The starting design is a 66-residue, three-helix minibinder, modelled with all three helices against a nuclear transport factor 2 family protein from an unclassified Rhodococcus.

Target sequence: MNNPRAHAASRATARETVERYYELIDNGEVEAIDTFVVEHFSADSFVHRPESLRGGGRLDGLERVRRFSTSAAKHSGGPGAMRIGTVLVDPCADGWNILVELHFRIGDNWSRAMEWWTFHDGKATGIQAFYWDTAAMLAPASANVETV

Starting binder sequence: PSEAMRKVFEVYDEAIARLRAKHGPDLKPKDADPDELMEVGYEVIKDRGLSPEYKHLFALVFFFGL

Structure prediction before any mutation:
């Protein structure tokens, strides 16, 4: 029998971990986010963005996640460029799936994405990014990709 | 994509080209040092006379796959 209070606290903690991660990046907290990632991410955690997009690919392991996160915070454009919308938390076998709605300001318009977080044994194990309009983001790349 | 985003894509592609000239033609973009890539991208933005707000858009593309 599950402990309802411990289960609810675990759910709230996973959600708070997700929200704090983005807060630390948006505020440019380079040292704080490095410590945060070490504490809250698993050793084999990953960040995965679509390979077809610029900046995309899969970054495997805590060291690469740490480097990505600290660099994102270091090069943050300042608070308010990224906003969290809906956060959905759903259980899985030994943890949580968390879907985060993100909004990015692009000129006078907003674009959006969803990021899927997985948690296992109290640690974040992965982040996968999905973008609203990848076709628009690929338009000139599909015609002529300048590579070696 | 908007004209602004196409310029950001051009900045990224030039930044990767400069890193390959410095570190070798086989450098995969995902393996570039993130800080160095960002700083080279900022140099490209400056070299091309783009407004400073392009730095923010460039960072969003690299870190969040905008």
């Amino acid at each position: 029998m599950n402990n309802p209070r411990a289960h609810a606290a675990s759910r709230a903690t996973a959600r708070e971990t997700v929200e704090r991660y983005y807060e630390l990046i948006d505020n440019g907290e380079v040292e704080a986010i490095d410590t945060f990632v070490v504490e809250h991410f698993s050793a084999d955690s990953f960040v995965h963005r679509p390979e077809s997009l610029r900046g995309g690919g899969r970054l495997d392991g805590l060291e690469r996640v740490r480097r990505f996160s600290t660099s994102a915070a270091k090069h943050s454009g300042g608070p308010g460029a990224m906003r969290i919308g809906t956060v959905l938390v759903d259980p899985c076998a030994d943890g949580w799936n968390i879907l985060v709605e993100l909004h990015f300001r692009i000129g006078d318009n907003w674009s959006r994405a969803m990021e899927w977080w997985t948690f296992h044994d109290g640690k974040a194990t992965g982040i996968q990014a999905f973008y609203w309009d990848t076709a628009a983001m690929l338009a000139p790349a599909s015609a002529n990709v300048e590579t070696v | 994509p908007s004209e602004a985003m196409r310029k950001v894509f051009e900045v990224y592609d030039e930044a990767i080209a400069r890193l390959r000239a410095k570190h070798g033609p086989d450098l995969k973009p995902k393996d570039a040092d993130p800080d160095e890539l960002m700083e080279v991208g900022y140099e490209v933005i400056k070299d091309r006379g783009l407004s400073p707000e392009y730095k923010h858009l460039f960072a969003l593309v690299f870190f969040f796959g905008l």

The binder's first helix lies against target Arg54. Aspartates around the start of its second helix face target Arg64, Arg67 and Lys74, while its third helix meets target Phe68, Met82, Phe104 and Ile106. All structures and outcomes here come from prediction, not measurement. Each mutant is made from and compared with the working design, the best so far.

F62V+F64R is predicted to strengthen binding greatly and becomes the working design. In the third helix, Val62 keeps a backbone hydrogen bond to target Arg49 but loses contact with Gly55. Binder Arg64, like the phenylalanine, rests on target Met82 and Phe104 and bonds through its backbone to Tyr131. These contacts do not explain the gain, and neither edit can be credited alone.

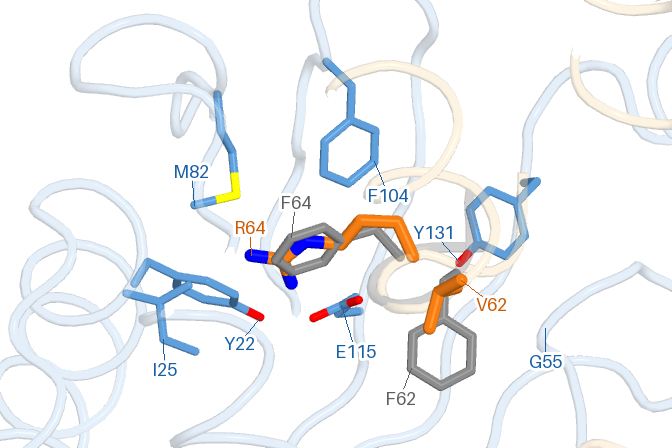
F62V+F64R, with old side chains gray, new ones orange, and target residues including Gly55, Met82, Phe104 and Tyr131 blue. These views use one predicted model apiece and draw its polar contacts as dashes; the text goes by what most predictions agree on, which may be fewer bonds.

D31W is disfavored by the calculation. Binder Asp31, in the loop before the second helix, forms a salt bridge with target Arg64, whereas tryptophan finds no lasting partner. Binder Lys30 also loses its backbone bond to that arginine, suggesting that the charge pair holds the loop in place.

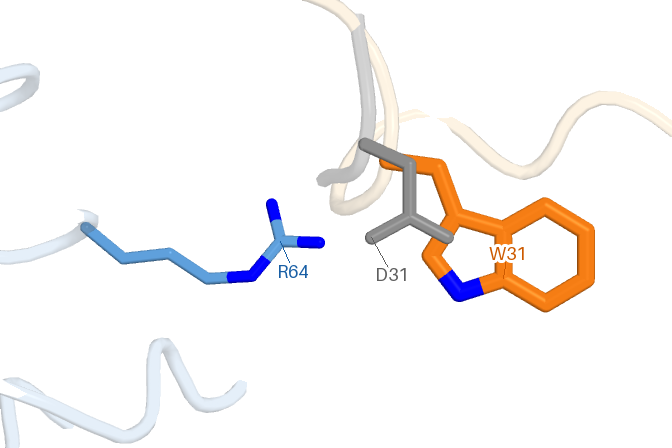
D31W beside target Arg64.

D35Q is predicted to destabilize the complex severely. On the second helix, Asp35 pairs with target Lys74 and hydrogen-bonds to Ser71 and His75. The longer, neutral glutamine only grazes this surface, so the loss of those polar links probably accounts for the cost.

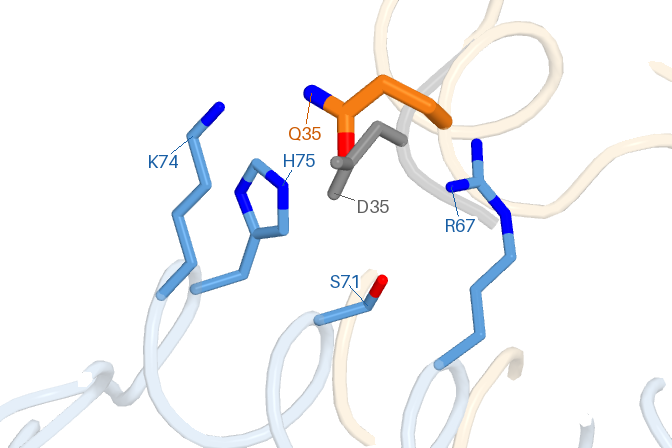
D35Q with target Arg67, Ser71, Lys74 and His75.

L57V+R64Q weakens predicted binding. The shorter Val57 hardly reaches target Ile106, which leucine covered. Binder Gln64 leaves target Met82 and Phe104 for Arg49, Leu53 and Tyr131, adding hydrogen bonds to Tyr131 and the Arg54 backbone. Lost nonpolar packing at either position could be responsible.

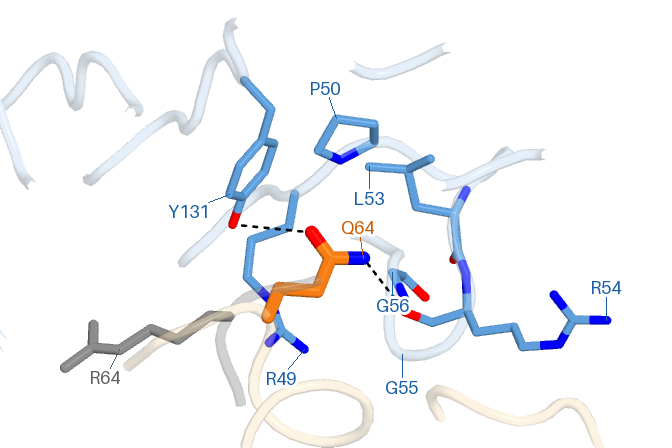
R64Q among target Arg49, Leu53, Arg54 and Tyr131.

R64Y leaves predicted stability about the same and is not kept. Tyrosine preserves the packing against target Met82 and Phe104 and the backbone bond to Tyr131. An aromatic ring can apparently stand in for arginine's long, flat-tipped side chain here.

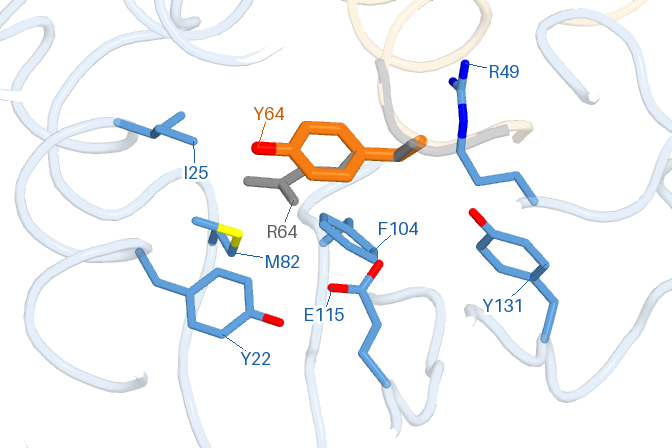
R64Y with target Met82, Phe104, Glu115 and Tyr131.

P1K+D13L is predicted to destabilize the complex. The binder's N-terminus loses contact with target Ala139, and its first helix loses the salt bridge from Asp13 to target Arg54. Neither new residue engages steadily, and binder Met5, Phe9 and Glu10 also shed contacts, which may reflect a loosened helix.

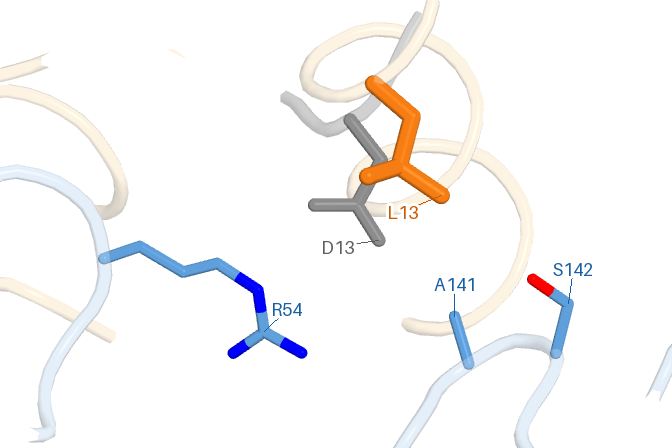
D13L near target Arg54, Ala141 and Ser142.

Y12F is favored by the calculation and is carried forward. The ring, on the first helix, still lies against target Arg54 and Gly55, but the hydrogen bond to the Gly55 backbone disappears. That bond may not have repaid the cost of stripping water from the hydroxyl, although packing also shifts elsewhere.

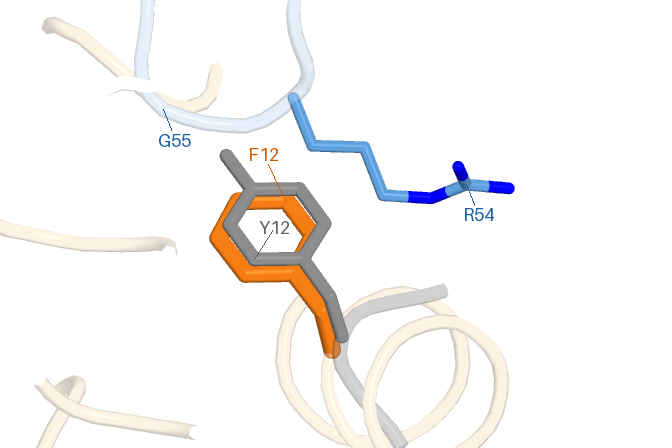
Y12F beside target Arg54 and Gly55.

F9Y+F58L is predicted to stabilize the complex, and both edits join the working design. Binder Tyr9 leans on target Arg54 as phenylalanine did, while binder position 58 has no persistent target contact before or after. Binder Asp35 trades its bond to target Ser71 for packing against Lys74. The contacts offer no clear cause.

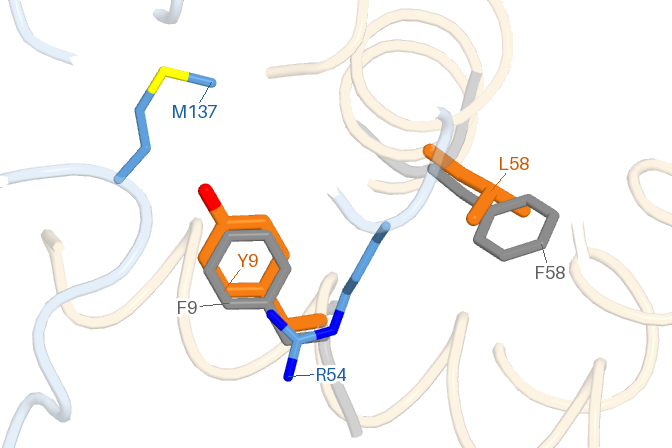
F9Y+F58L with target Arg54 and Met137.

D31S is predicted to weaken binding sharply. Serine is small and polar but cannot replace the salt bridge to target Arg64, and new charge pairs elsewhere fail to compensate. Since both a bulky and a small replacement fare poorly, the negative charge is probably what matters.

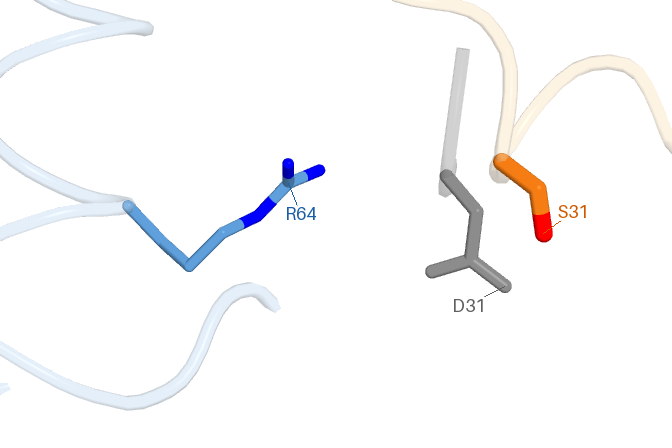
D31S beside target Arg64.

With Y9Q, predicted binding weakens. Glutamine still touches target Arg54, so the contact itself survives. A broad aromatic ring may simply offer arginine a better surface than a flexible amide does.

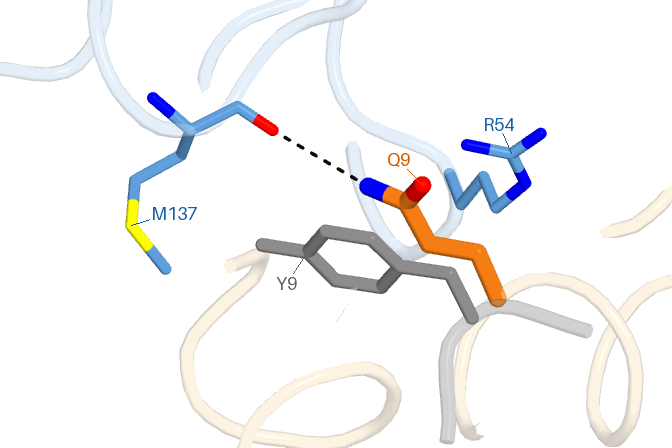
Y9Q near target Arg54 and Met137.

D35W is disfavored by the calculation. Tryptophan spreads over target Val30, Arg67, Thr70, Ser71 and Lys74 and hydrogen-bonds to Thr70, but gives up the Lys74 salt bridge and the His75 bond. As with glutamine, the missing carboxylate is the likely problem, despite the added surface.

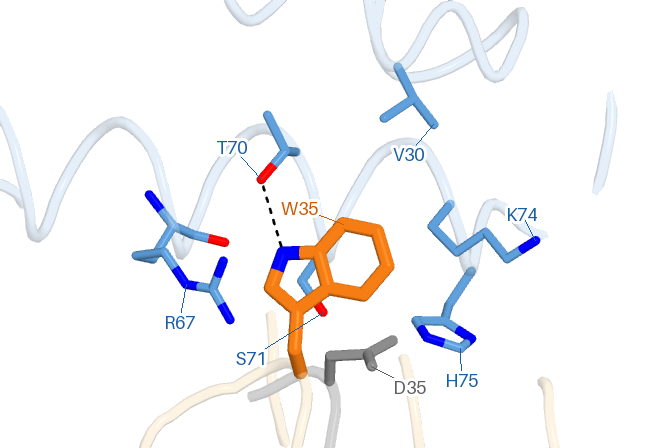
D35W among target Val30, Arg67, Thr70, Lys74 and His75.

A59W is predicted to strengthen binding and is retained. On the third helix, alanine only brushed target His75. Tryptophan reaches target Ile25, Ala72, His75 and Ser76 and hydrogen-bonds to the Ala72 backbone. The indole appears to fill unused space while satisfying its own polar NH. Binder Arg64 also gains a salt bridge with target Glu115.

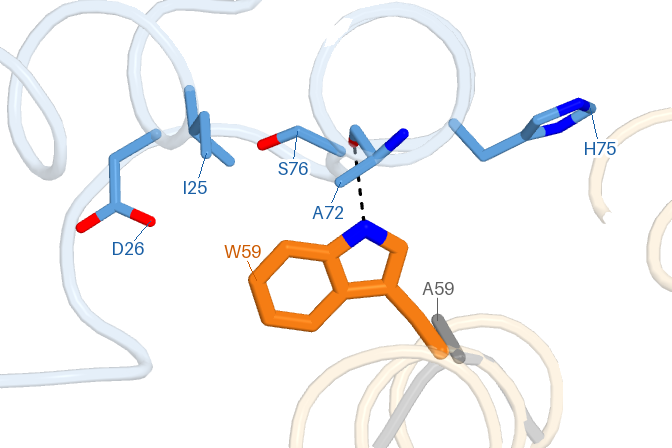
A59W with target Ile25, Ala72, His75 and Ser76.

V62L destabilizes the modelled complex. The backbone bond to target Arg49 persists, but binder Arg64 loses its pairing with target Glu115 and binder His56 leaves target Ala81. The longer side chain may alter how the third helix sits.

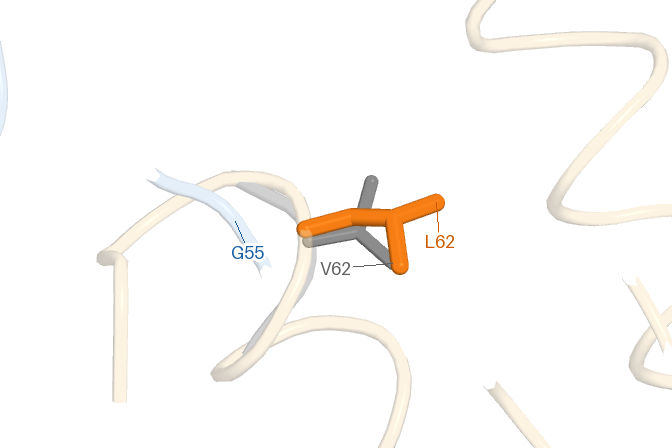
V62L beside target Gly55.

K30E makes little difference to the calculation, so lysine stays. Either loop residue touches target Gly57 and bonds through its backbone to target Arg64. Reliance on the main chain would explain why reversing the charge is tolerated.

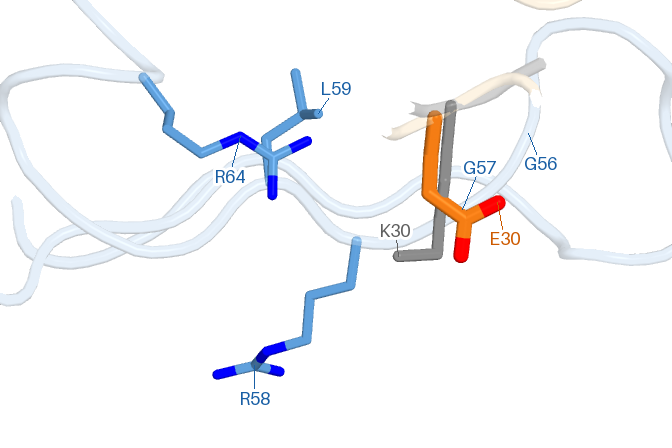
K30E near target Gly57, Arg58 and Arg64.

F12L+L57Y is predicted to weaken binding. Binder Leu12 still meets target Arg54, and binder Tyr57 keeps target Ile106 while adding packing and a hydrogen bond at the Gly107 backbone. Removing the ring beside Arg54 may outweigh that addition, but the two effects cannot be separated.

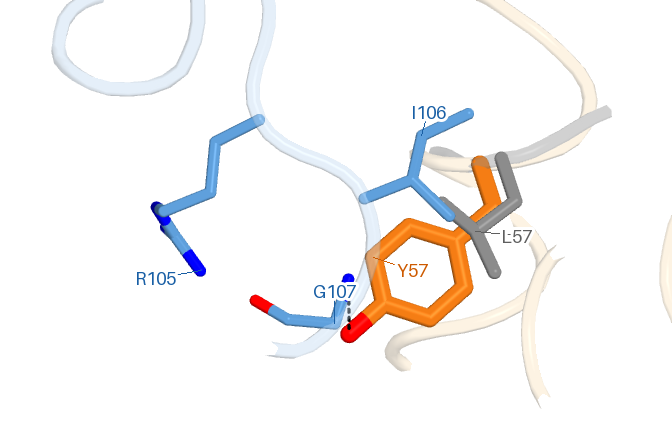
L57Y with target Arg105, Ile106 and Gly107.

Y9M+F12Y is strongly disfavored by the calculation. Both residues still contact target Arg54, and Tyr12 bonds to its backbone, but binder Phe63 loses its backbone bond to target Arg49. The result fits the earlier preferences for a ring at position 9 and no hydroxyl at 12, without isolating either.

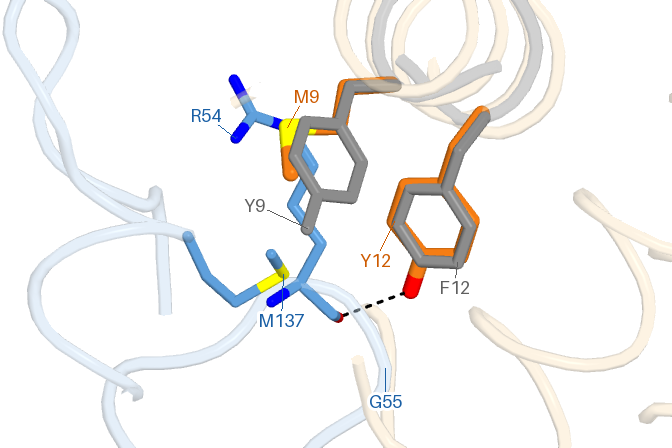
Y9M+F12Y near target Arg54, Gly55 and Met137.

L66M leaves predicted binding essentially unchanged and is not adopted. The binder's terminal leucine touches target Phe104, Ile106, Tyr131 and Met137, whereas methionine retains only Tyr131. These contacts at the chain's end seem to contribute little.

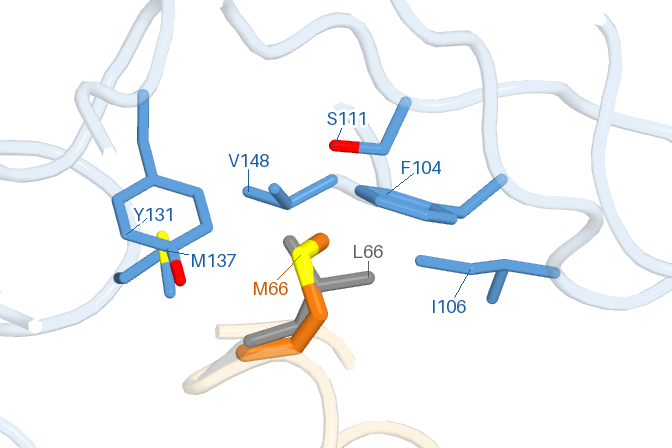
L66M with target Phe104, Ile106, Tyr131 and Met137.

P34K+F63G is predicted to destabilize the complex greatly, and the mutant cannot be placed reliably on the target. Binder Pro34 had rested on target Arg67 and Ser71, and binder Phe63 on target Phe68, Ser71 and Ala72. Glycine removes an aromatic surface and tends to loosen helices, while lysine brings positive charge near Arg67. Either could contribute.

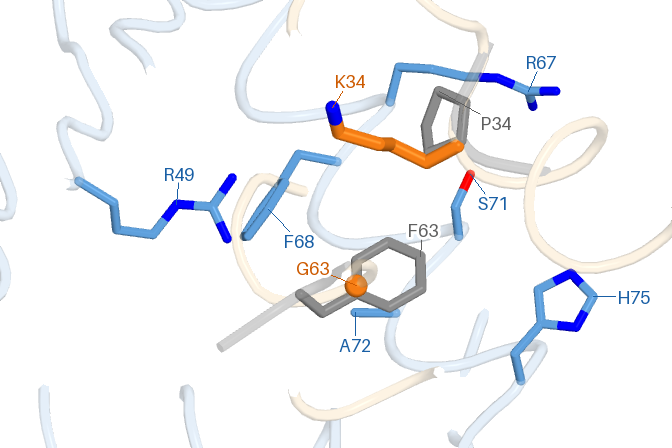
P34K+F63G laid onto the working design's pose, with target Arg49, Arg67, Phe68, Ser71 and Ala72.

Y9N+L58F lowers predicted stability. Binder Asn9 stays against target Arg54 and adds a hydrogen bond to the Met137 backbone, while binder Phe58, like leucine, has no regular target partner. The second helix loses some packing against target Lys74 and His75. Losing the ring at position 9 is again a plausible cause, though position 58 could act indirectly.

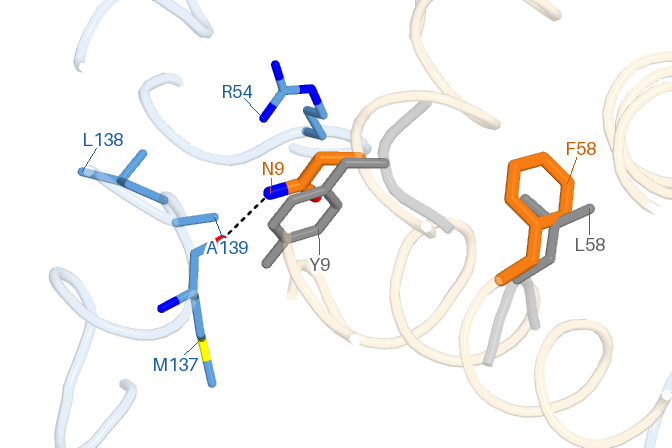
Y9N+L58F with target Arg54, Met137, Leu138 and Ala139.

The best design overall carries F9Y+Y12F+F58L+A59W+F62V+F64R. Its interface is modelled with confidence, and the calculation favors it greatly over the starting design.

Final binder sequence: PSEAMRKVYEVFDEAIARLRAKHGPDLKPKDADPDELMEVGYEVIKDRGLSPEYKHLLWLVVFRGL

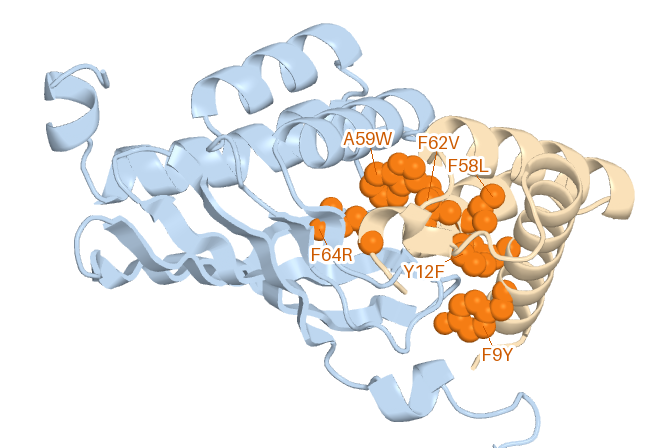
The final complex, with the target pale blue, the binder pale orange, and side chains that differ from the start as orange spheres.

For this target, the predictions favor acidic side chains opposite its basic ones, above all binder Asp31 against target Arg64 and binder Asp35 against target Lys74 and His75. Binder Asp13 probably helps likewise at target Arg54, although it was changed only alongside another edit. That arginine also appears to suit aromatic neighbors, with tyrosine at binder position 9 and phenylalanine at 12.

On the binder's third helix, the predictions favor tryptophan at 59 reaching target Ile25, Ala72 and His75, valine over leucine at 62, and arginine or tyrosine at 64 against target Phe104. Paired edits give less direct support for keeping binder Pro34, Leu57, Leu58 and Phe63, while positions 30 and 66 tolerate the replacements tried. The calculation argues against neutralizing the aspartates at 31 and 35, removing the rings beside target Arg54, or giving up established packing and charge pairs for an extra hydrogen bond.